The target is a zinc ribbon domain-containing protein from a Candidatus Bathyarchaeota archaeon.

Target sequence: MPEATYLIRGVEDLEALGRWLEQLIRYNGGRVDYSSITAEEVKIRGLIMREAVARAIVFAGPAVAGAGIDMHLVKHEEGALFHIAVMPYYVYSTYVEGQTFYDNQDSNYYWSVLINQIQTYYKLEPTTERITPAPPPTPPSPPGAPPQPVKCPYCGREATYIPQYGRYYCYNCRRYI

Starting minibinder sequence: NIIEELIKEHDETSPSIFSKYVDLIYESSDSDEKEELYQEYLREMKAAHKEFIFLIKLAKLLQ

Predicted structure:
């Protein structure tokens, strides 16, 4: 699974870290397709491509193999939570069906490159804590019988009723049930 | 130019597939579900690429 979440301690300026991550993608020859950078949350989506000129020769068009990158930062009491995913990505190819079109060698390579570059400046502590949207604040509930407790079917811990969606949410599994 | 149009259409399809599955995988909290979604992503990207290659070959044949 080509994703991980890290805790980065001592991050005070999330926006500056986000802008630096954008530049890191570009430094590695990539492009940023989407970027949303705020003081509380950063979302970046990009692509690092490698032009495969030899693959284009037969079909007379460029063939590109690369790595799709998703980065997500949220502010945390101790710094920032950082989620990164690097997945195989195809722009197009002109002639080779079973060869490298979803080859994860490029995504594994760029995973290592990006993580090592980030680790030059930041400590990346692996964590199971997820970056998830917080449940909406509970408004004053309309009167009615309080919902009965429900256990999460996946972990067995008590799930929390979220009245705005009429659903239970498991904070241990970080999912609606 | 039909080949140019096909390239443009493919350039729109691949980011859409990537964005869809990154969002689904990120929101899942189950590692088996994440792996299933990842395998589905790979299948959809491969299928989109195969269709693109087929259409390019057909367009070149009809020139």
């Amino acid at each position: 699974m080509p994703e991980a979440t890290y805790l980065i301690r001592g991050v005070e300026d999330l926006e500056a870290l986000g802008r630096w991550l954008e530049q890191l993608i570009r430094y590695n020859g990539g492009r940023v397709d989407y970027s949303s950078i705020t003081a509380e949350e950063v979302k970046i989506r990009g692509l690092i491509m490698r032009e495969a000129v030899a693959r284009a020769i037969v079909f007379a068009g460029p063939a590109v193999a690369g790595a799709g990158i998703d980065m997500h930062l949220v502010k945390h009491e101790e710094g920032a939570l950082f989620h990164i995913a690097v997945m195989p990505y195809y722009v197009y190819s002109t002639y080779v069906e079973g060869q490298t079109f979803y080859d994860n060698q490029d995504s594994n390579y760029y995973w290592s490159v990006l993580i090592n570059q980030i680790q030059t400046y930041y400590k990346l502590e692996p964590t199971t804590e997820r970056i998830t949207p917080a449940p909406p604040p509970t408004p004053p509930s309309p009167p009615g019988a309080p919902p009965q407790p429900v256990k999460c079917p996946y972990c067995g811990r008590e799930a929390t009723y979220i009245p705005q969606y009429g659903r239970y949410y498991c904070y241990n599994c970080r999912r609606y049930i | 130019n039909i080949i140019e149009e096909l390239i443009k259409e493919h350039d729109e399809t691949s980011p859409s597939i990537f964005s869809k599955y990154v969002d689904l995988i990120y929101e899942s909290s189950d590692s088996d579900e994440k792996e299933e979604l990842y395998q589905e992503y790979l299948r959809e990207m491969k299928a989109a690429h195969k269709e693109f290659i087929f259409l390019i070959k057909l367009a070149k044949l009809l020139q």

All structures and effects described here are predictions from a model, and none has been checked by experiment.

## Trial 1: Y41K

Is the Y41K variant predicted to be the better binder here? No, it is predicted to be far worse than the parent sequence, meaning the best design so far. Tyr41, in binder helix 2, rests against target Met87 and hydrogen-bonds to the backbone of Pro88. With lysine, no reliable complex emerges, probably because a flexible, charged chain cannot replace the ring in this nonpolar spot. Tyr41 stays.

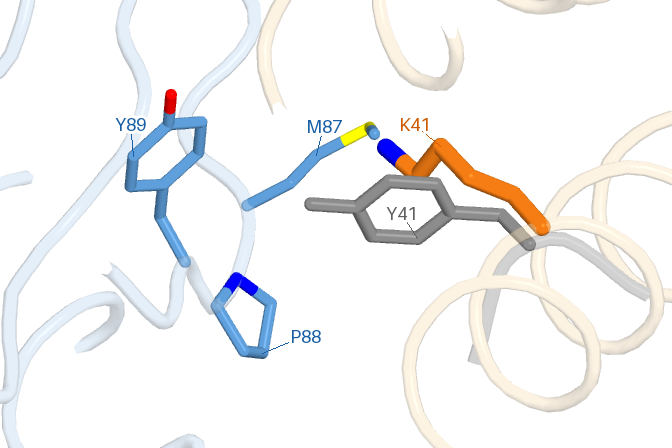
Y41K laid onto the parent's pose near target Met87, Pro88 and Tyr89, with the old side chain gray, the new one orange and target residues blue. Each close-up shows one of several predicted models, with close polar atoms joined by dashes; the text counts only contacts that most of the models share.

## Trial 2: S14R

How does S14R evaluate: better, worse or equivalent? Equivalent, by prediction. Ser14 in binder helix 1 only grazes target Tyr89 and Tyr90. Arginine lies against both and hydrogen-bonds to the backbone of Tyr90 and Val91. The cost of ordering a long side chain may cancel these gains, and serine is kept.

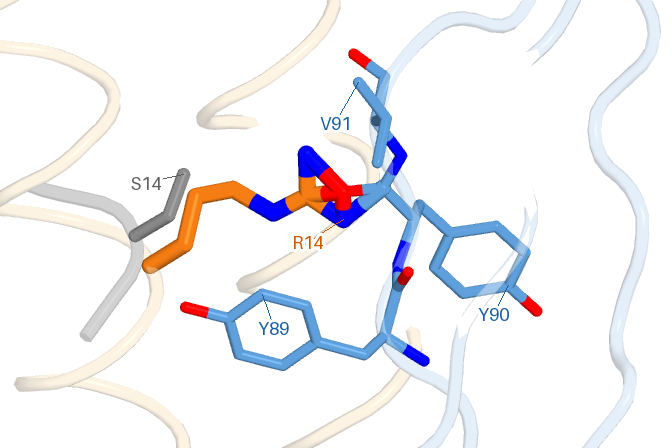
S14R beside target Tyr89, Tyr90 and Val91.

## Trial 3: K34L and Y38Q

What is the verdict on K34L with Y38Q: tighter, looser or the same binding? Much looser, the model predicts. In binder helix 2, Lys34 forms a salt bridge with target Glu3, while Tyr38 covers Met1, Pro2, Met87 and Pro88. The variant has no dependable placement. Losing either the charge pair or the aromatic cover could be responsible, and both changes are dropped.

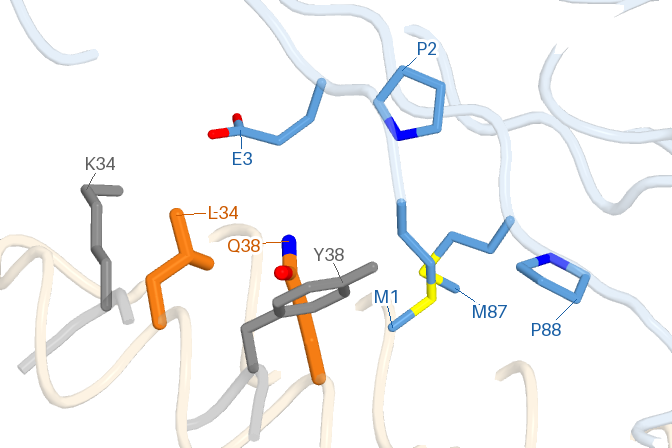
K34L and Y38Q near target Met1, Pro2, Glu3, Met87 and Pro88.

## Trial 4: Y26H

Is Y26H predicted to improve binding? Yes, it is predicted better. Tyr26 in binder helix 1 contacts target His83 and Ile131, with hydrogen bonds involving Arg130 and the Ile131 backbone. Histidine keeps the contacts with His83 and Ile131 but hydrogen-bonds to His72 instead, as the binder repositions. A compact polar ring seems to suit these target histidines. Y26H joins the parent sequence.

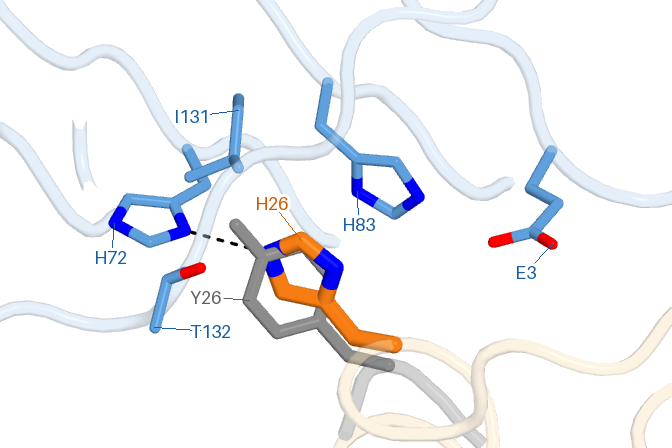
Y26H among target His72, His83 and Ile131.

## Trial 5: K46E

Does K46E make a better, worse or equivalent binder? A better one, as computed. Lys46 in binder helix 2 merely brushes target Tyr90. Glutamate meets Val91 and Tyr102 and hydrogen-bonds to both the side chain and backbone of Ser93, which plausibly explains the gain. The binder also resettles, with its Leu42 reaching target Val91 and its Phe52 leaving Tyr92. K46E is carried forward.

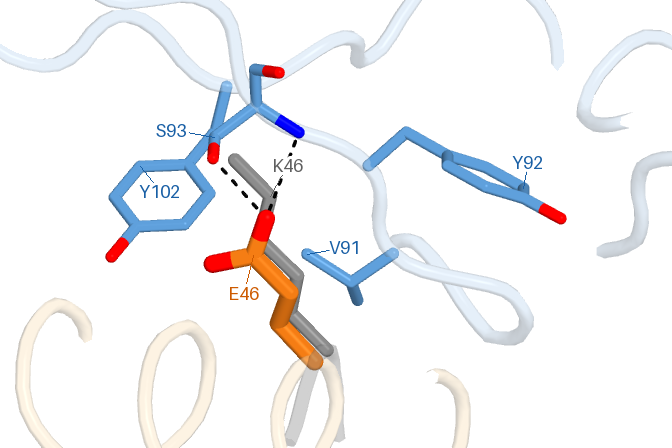
K46E near target Val91, Ser93 and Tyr102, with the old binder laid onto the new pose.

## Trial 6: D11W

Is binding tighter, looser or the same with D11W? Looser, in the prediction. Asp11 in binder helix 1 hardly reaches target Arg31. Tryptophan leans on Arg31 and Met49, and its backbone hydrogen-bonds to Arg31. However, binder Ile7 loses target Ala54, and binder His49 loses its hydrogen bond to Tyr92. The bulk may disturb more than it adds, so Asp11 remains.

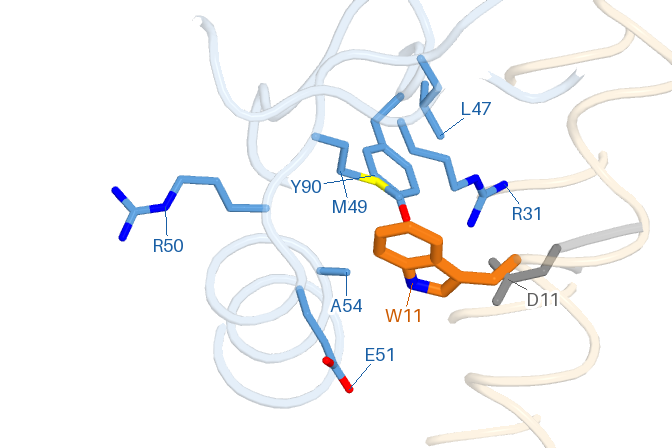
D11W near target Arg31, Met49 and Ala54.

## Trial 7: S14V

Is the S14V variant expected to bind better? No, it is predicted far worse. Valine touches target Tyr89 just as binder Ser14 does, but the binder moves: its Ile7, His10 and Phe18 lose target Ala54, Tyr90 and Arg45, respectively. Since arginine is tolerated here, the trouble is probably valine's nonpolar branching close to the backbone, rather than size. The change is rejected.

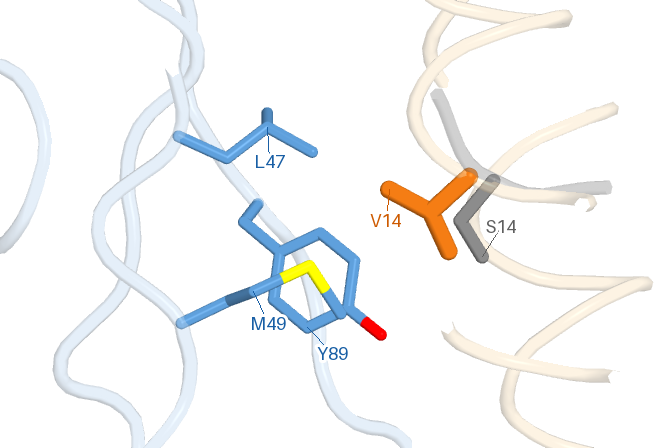
S14V beside target Leu47, Met49 and Tyr89.

## Trial 8: E46R

Better, worse or equivalent: how does E46R compare? It is modelled as a much worse binder. Arginine gives up the hydrogen bonds from binder Glu46 to target Ser93 and only skims Tyr102, while binder Leu42 and Met45 lose Val91. Together with the earlier lysine, this suggests that long, positive side chains fit poorly here. Glu46 stays.

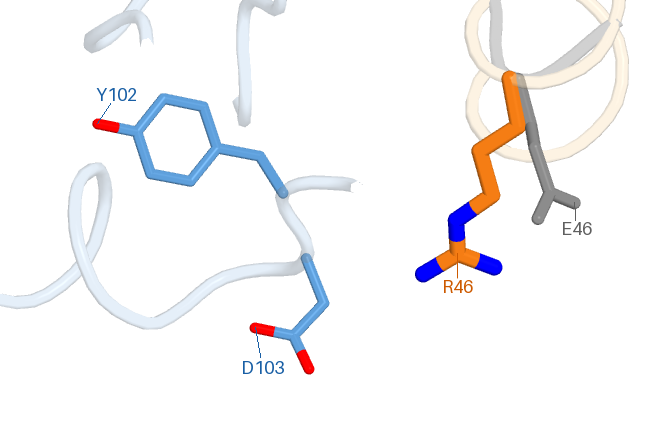
E46R near target Tyr102 and Asp103, with the old binder laid onto the new pose.

## Trial 9: Y38N and F52V

Do Y38N and F52V give tighter, looser or the same binding? Far looser is the prediction, with no trustworthy arrangement of the complex. Both shrink aromatic residues in binder helix 2: Tyr38 over target Pro2, Met87 and Pro88, and Phe52 against Ala54. Tyr38 is also replaced in trial 3, which hints that it matters, but neither trial isolates it. Both rings are retained.

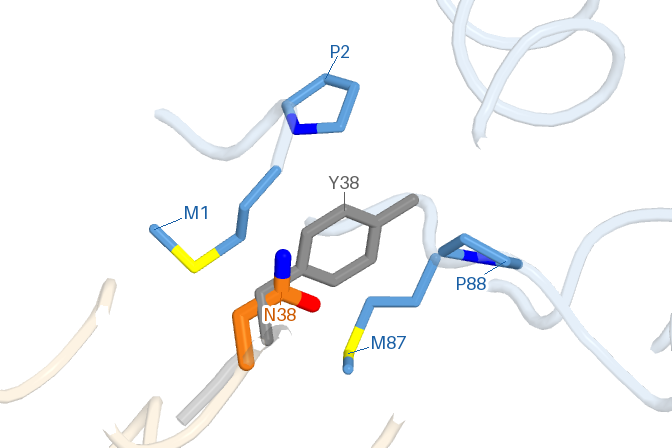
Y38N near target Met1, Pro2, Met87 and Pro88.

## Trial 10: H26T

Is H26T predicted to yield the better binder? No, it is predicted worse. Binder His26 hydrogen-bonds to target His72 and sits against His83, whereas threonine makes only glancing contact with Asp70, His83 and Arg130. It is polar but apparently too short to reach His72. The parent sequence keeps histidine.

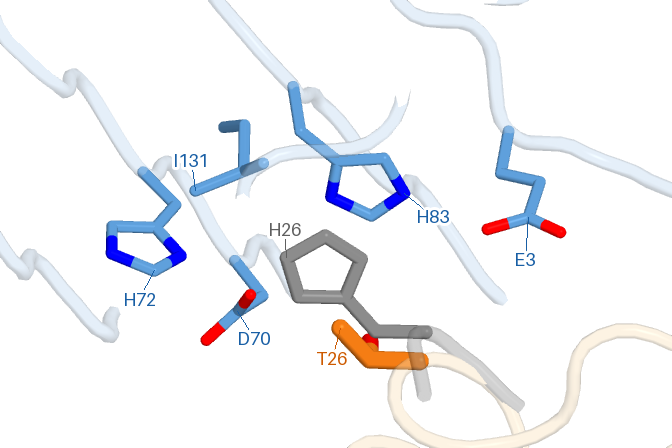
H26T near target Asp70, His72 and His83.

## Trial 11: L24W and K34W

Is the variant with L24W and K34W better, worse or equivalent? Worse, according to the model. Position 24 in binder helix 1 has no lasting target contact with either residue. Binder Trp34 touches target Glu3, His83 and Arg130 but cannot form lysine's salt bridge to Glu3. That loss is a plausible cause, though the paired changes leave it uncertain. Neither is adopted.

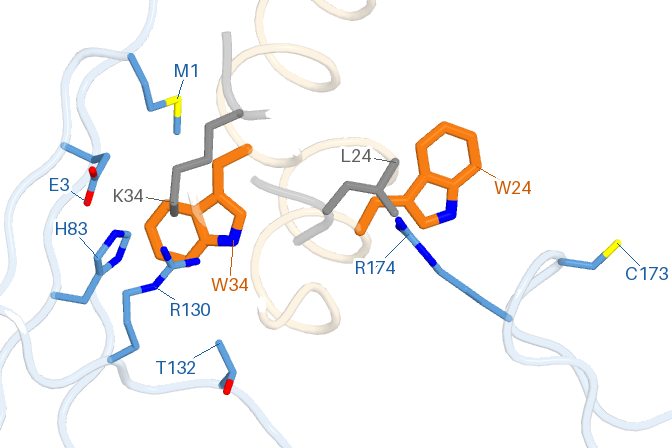
L24W and K34W with target Glu3, His83 and Arg130.

## Trial 12: E27Y

What is the verdict on E27Y: tighter, looser or unchanged? Tighter, as modelled. Glu27 in binder helix 1 scarcely meets target Arg130. Tyrosine hydrogen-bonds to Lys43 and nestles against Pro133, Tyr165 and Tyr176, while binder Asp23 and Leu24 also pick up Tyr165. A ring with a polar tip appears to extend the interface usefully. E27Y enters the parent sequence.

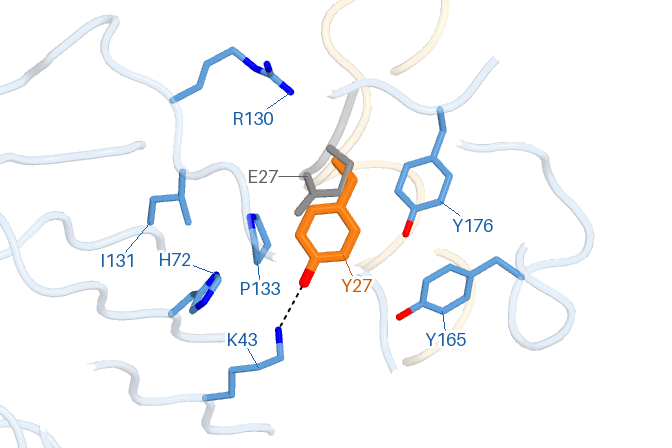
E27Y among target Lys43, Pro133, Tyr165 and Tyr176.

## Trial 13: K20Y

Is the K20Y variant predicted to bind better? No, it is predicted comparable. Lys20 in binder helix 1 has no persistent partner on the target. Tyrosine touches target Tyr165 and hydrogen-bonds to its backbone, but the contacts do not explain why this brings no benefit. Lysine is kept.

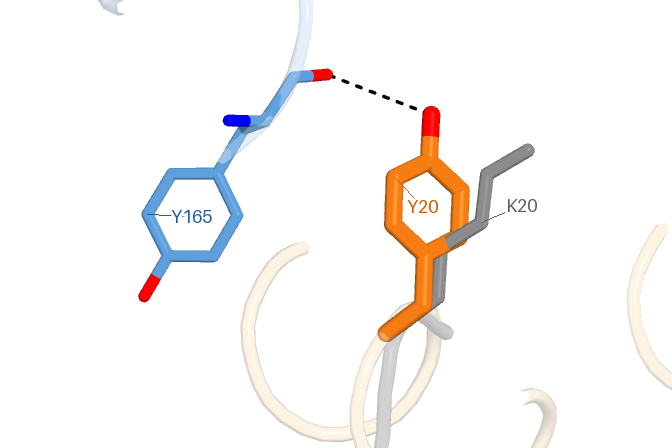
K20Y beside target Tyr165.

## Trial 14: L42V

Does L42V evaluate as better, worse or equivalent? It is computed to be a worse binder. Leu42 in binder helix 2 spans target Pro88, Val91 and Tyr102, and valine reaches only Tyr102. Binder Met45 also loses Val91, and binder Glu46 loses Tyr102. This hydrophobic patch seems to need leucine's extra length, so Leu42 stays.

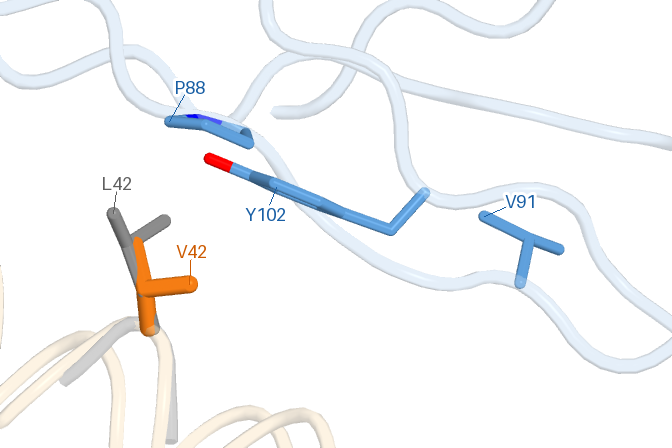
L42V near target Pro88, Val91 and Tyr102.

## Trial 15: R43M

Tighter, looser or the same: what does R43M give? About the same predicted binding. Arginine and methionine at this position in binder helix 2 both just graze target Tyr102, so the charge probably contributes little to the interface. The parent sequence is unchanged.

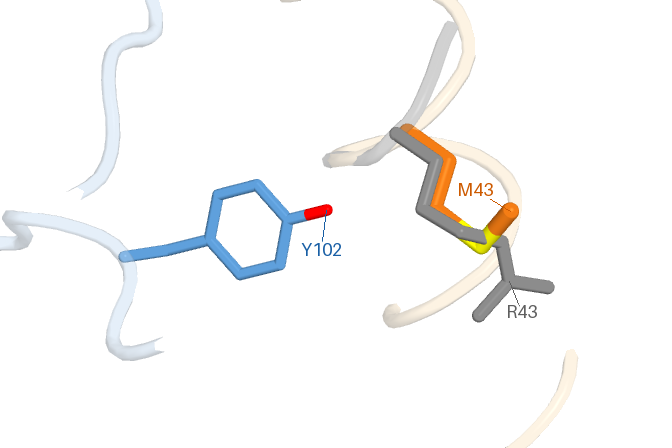
R43M near target Tyr102.

## Trial 16: E46D

Does the model favor E46D over the parent sequence? No, predicted binding is comparable. Aspartate at binder position 46 loses target Val91 but keeps Tyr102 and the hydrogen bonds to the side chain and backbone of Ser93. A shorter acid can apparently do the same job. Glutamate remains.

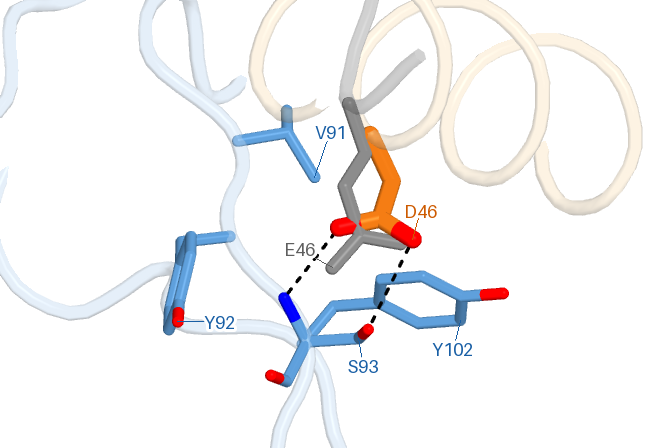
E46D beside target Val91, Ser93 and Tyr102.

## Trial 17: E46S

Is E46S better, worse or equivalent as a binder? Equivalent, the prediction says. Serine loses the hydrogen bond to the target Ser93 backbone, yet still bonds to that residue's side chain and touches Val91 and Tyr102. Binder Lys50 adds its own hydrogen bond to Ser93. Engaging Ser93 therefore seems to matter more than negative charge. Glu46 is retained.

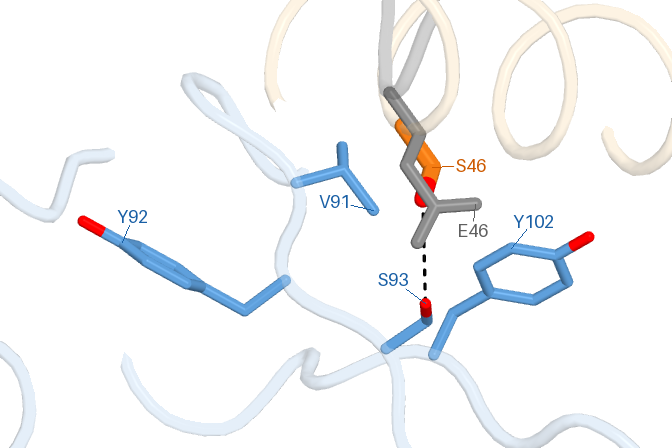
E46S beside target Val91, Ser93 and Tyr102.

## Trial 18: P15W and A48G

Do P15W and A48G make binding tighter, looser or the same? Tighter, by prediction. Pro15 in binder helix 1 touches only target Tyr89. Tryptophan spreads across Asp33, Arg45, Gly46, Leu47 and Tyr89, and its backbone hydrogen-bonds to Tyr89. Position 48 in binder helix 2 stays clear of the target as alanine or glycine. The broad indole ring is the likelier source of the gain, but neither change is tried alone. Both are kept.

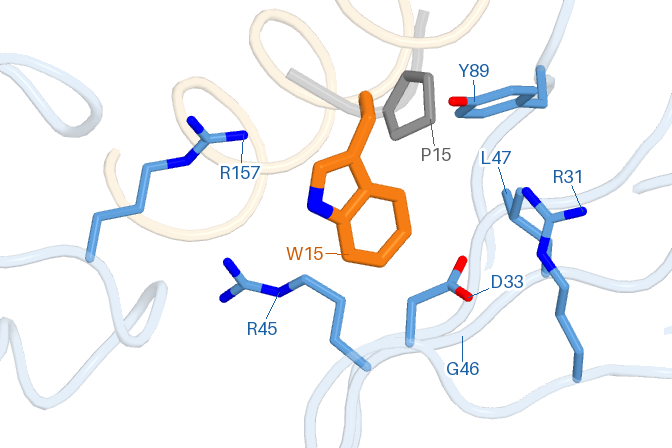
P15W among target Asp33, Arg45, Gly46, Leu47 and Tyr89.

## What does this target want from a binder?

The best design carries P15W, Y26H, E27Y, K46E and A48G. It is predicted to bind far better than the starting minibinder, with a confidently modelled interface.

Final sequence: NIIEELIKEHDETSWSIFSKYVDLIHYSSDSDEKEELYQEYLREMEAGHKEFIFLIKLAKLLQ

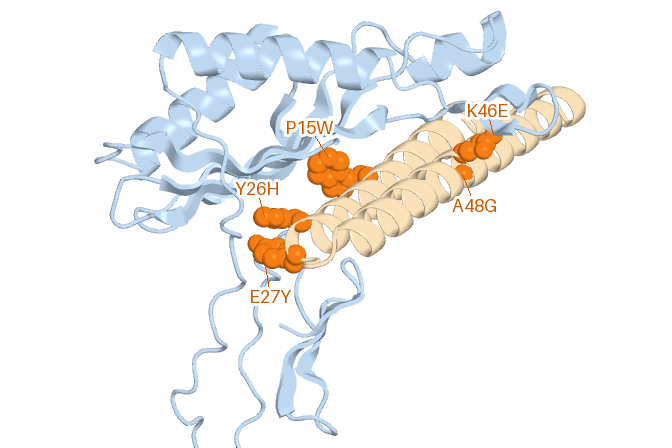
The whole final complex, with the target pale blue, the binder pale orange and side chains that differ from the start as orange spheres.

The predictions favor aromatic and hydrophobic cover for the target's Met87, Pro88 and Tyr89 and the adjoining loop. Binder helix 2 supplies Tyr41 and the full-length Leu42, supported by Tyr38 and Met45. Helix 1 supplies Trp15, along with Phe18 and Val22, which are never varied.

Around this center, the predictions favor well-placed polar groups. Binder position 26 does best with histidine, facing target His72 and His83. Position 27 suits tyrosine, which in the final model hydrogen-bonds to target His72 and lies against Thr132 and Pro133. Position 46 suits a hydrogen-bonding partner for target Ser93, whether glutamate, aspartate or serine. Binder Lys34 and Asp23 form salt bridges with target Glu3 and Arg45, although neither is tested alone.

The predictions disfavor lysine at binder position 41, lysine or arginine at 46, valine at 14 or 42, threonine at 26 and tryptophan at 11. Extra contacts alone, as with binder Arg14 or Tyr20, do not ensure stronger predicted binding.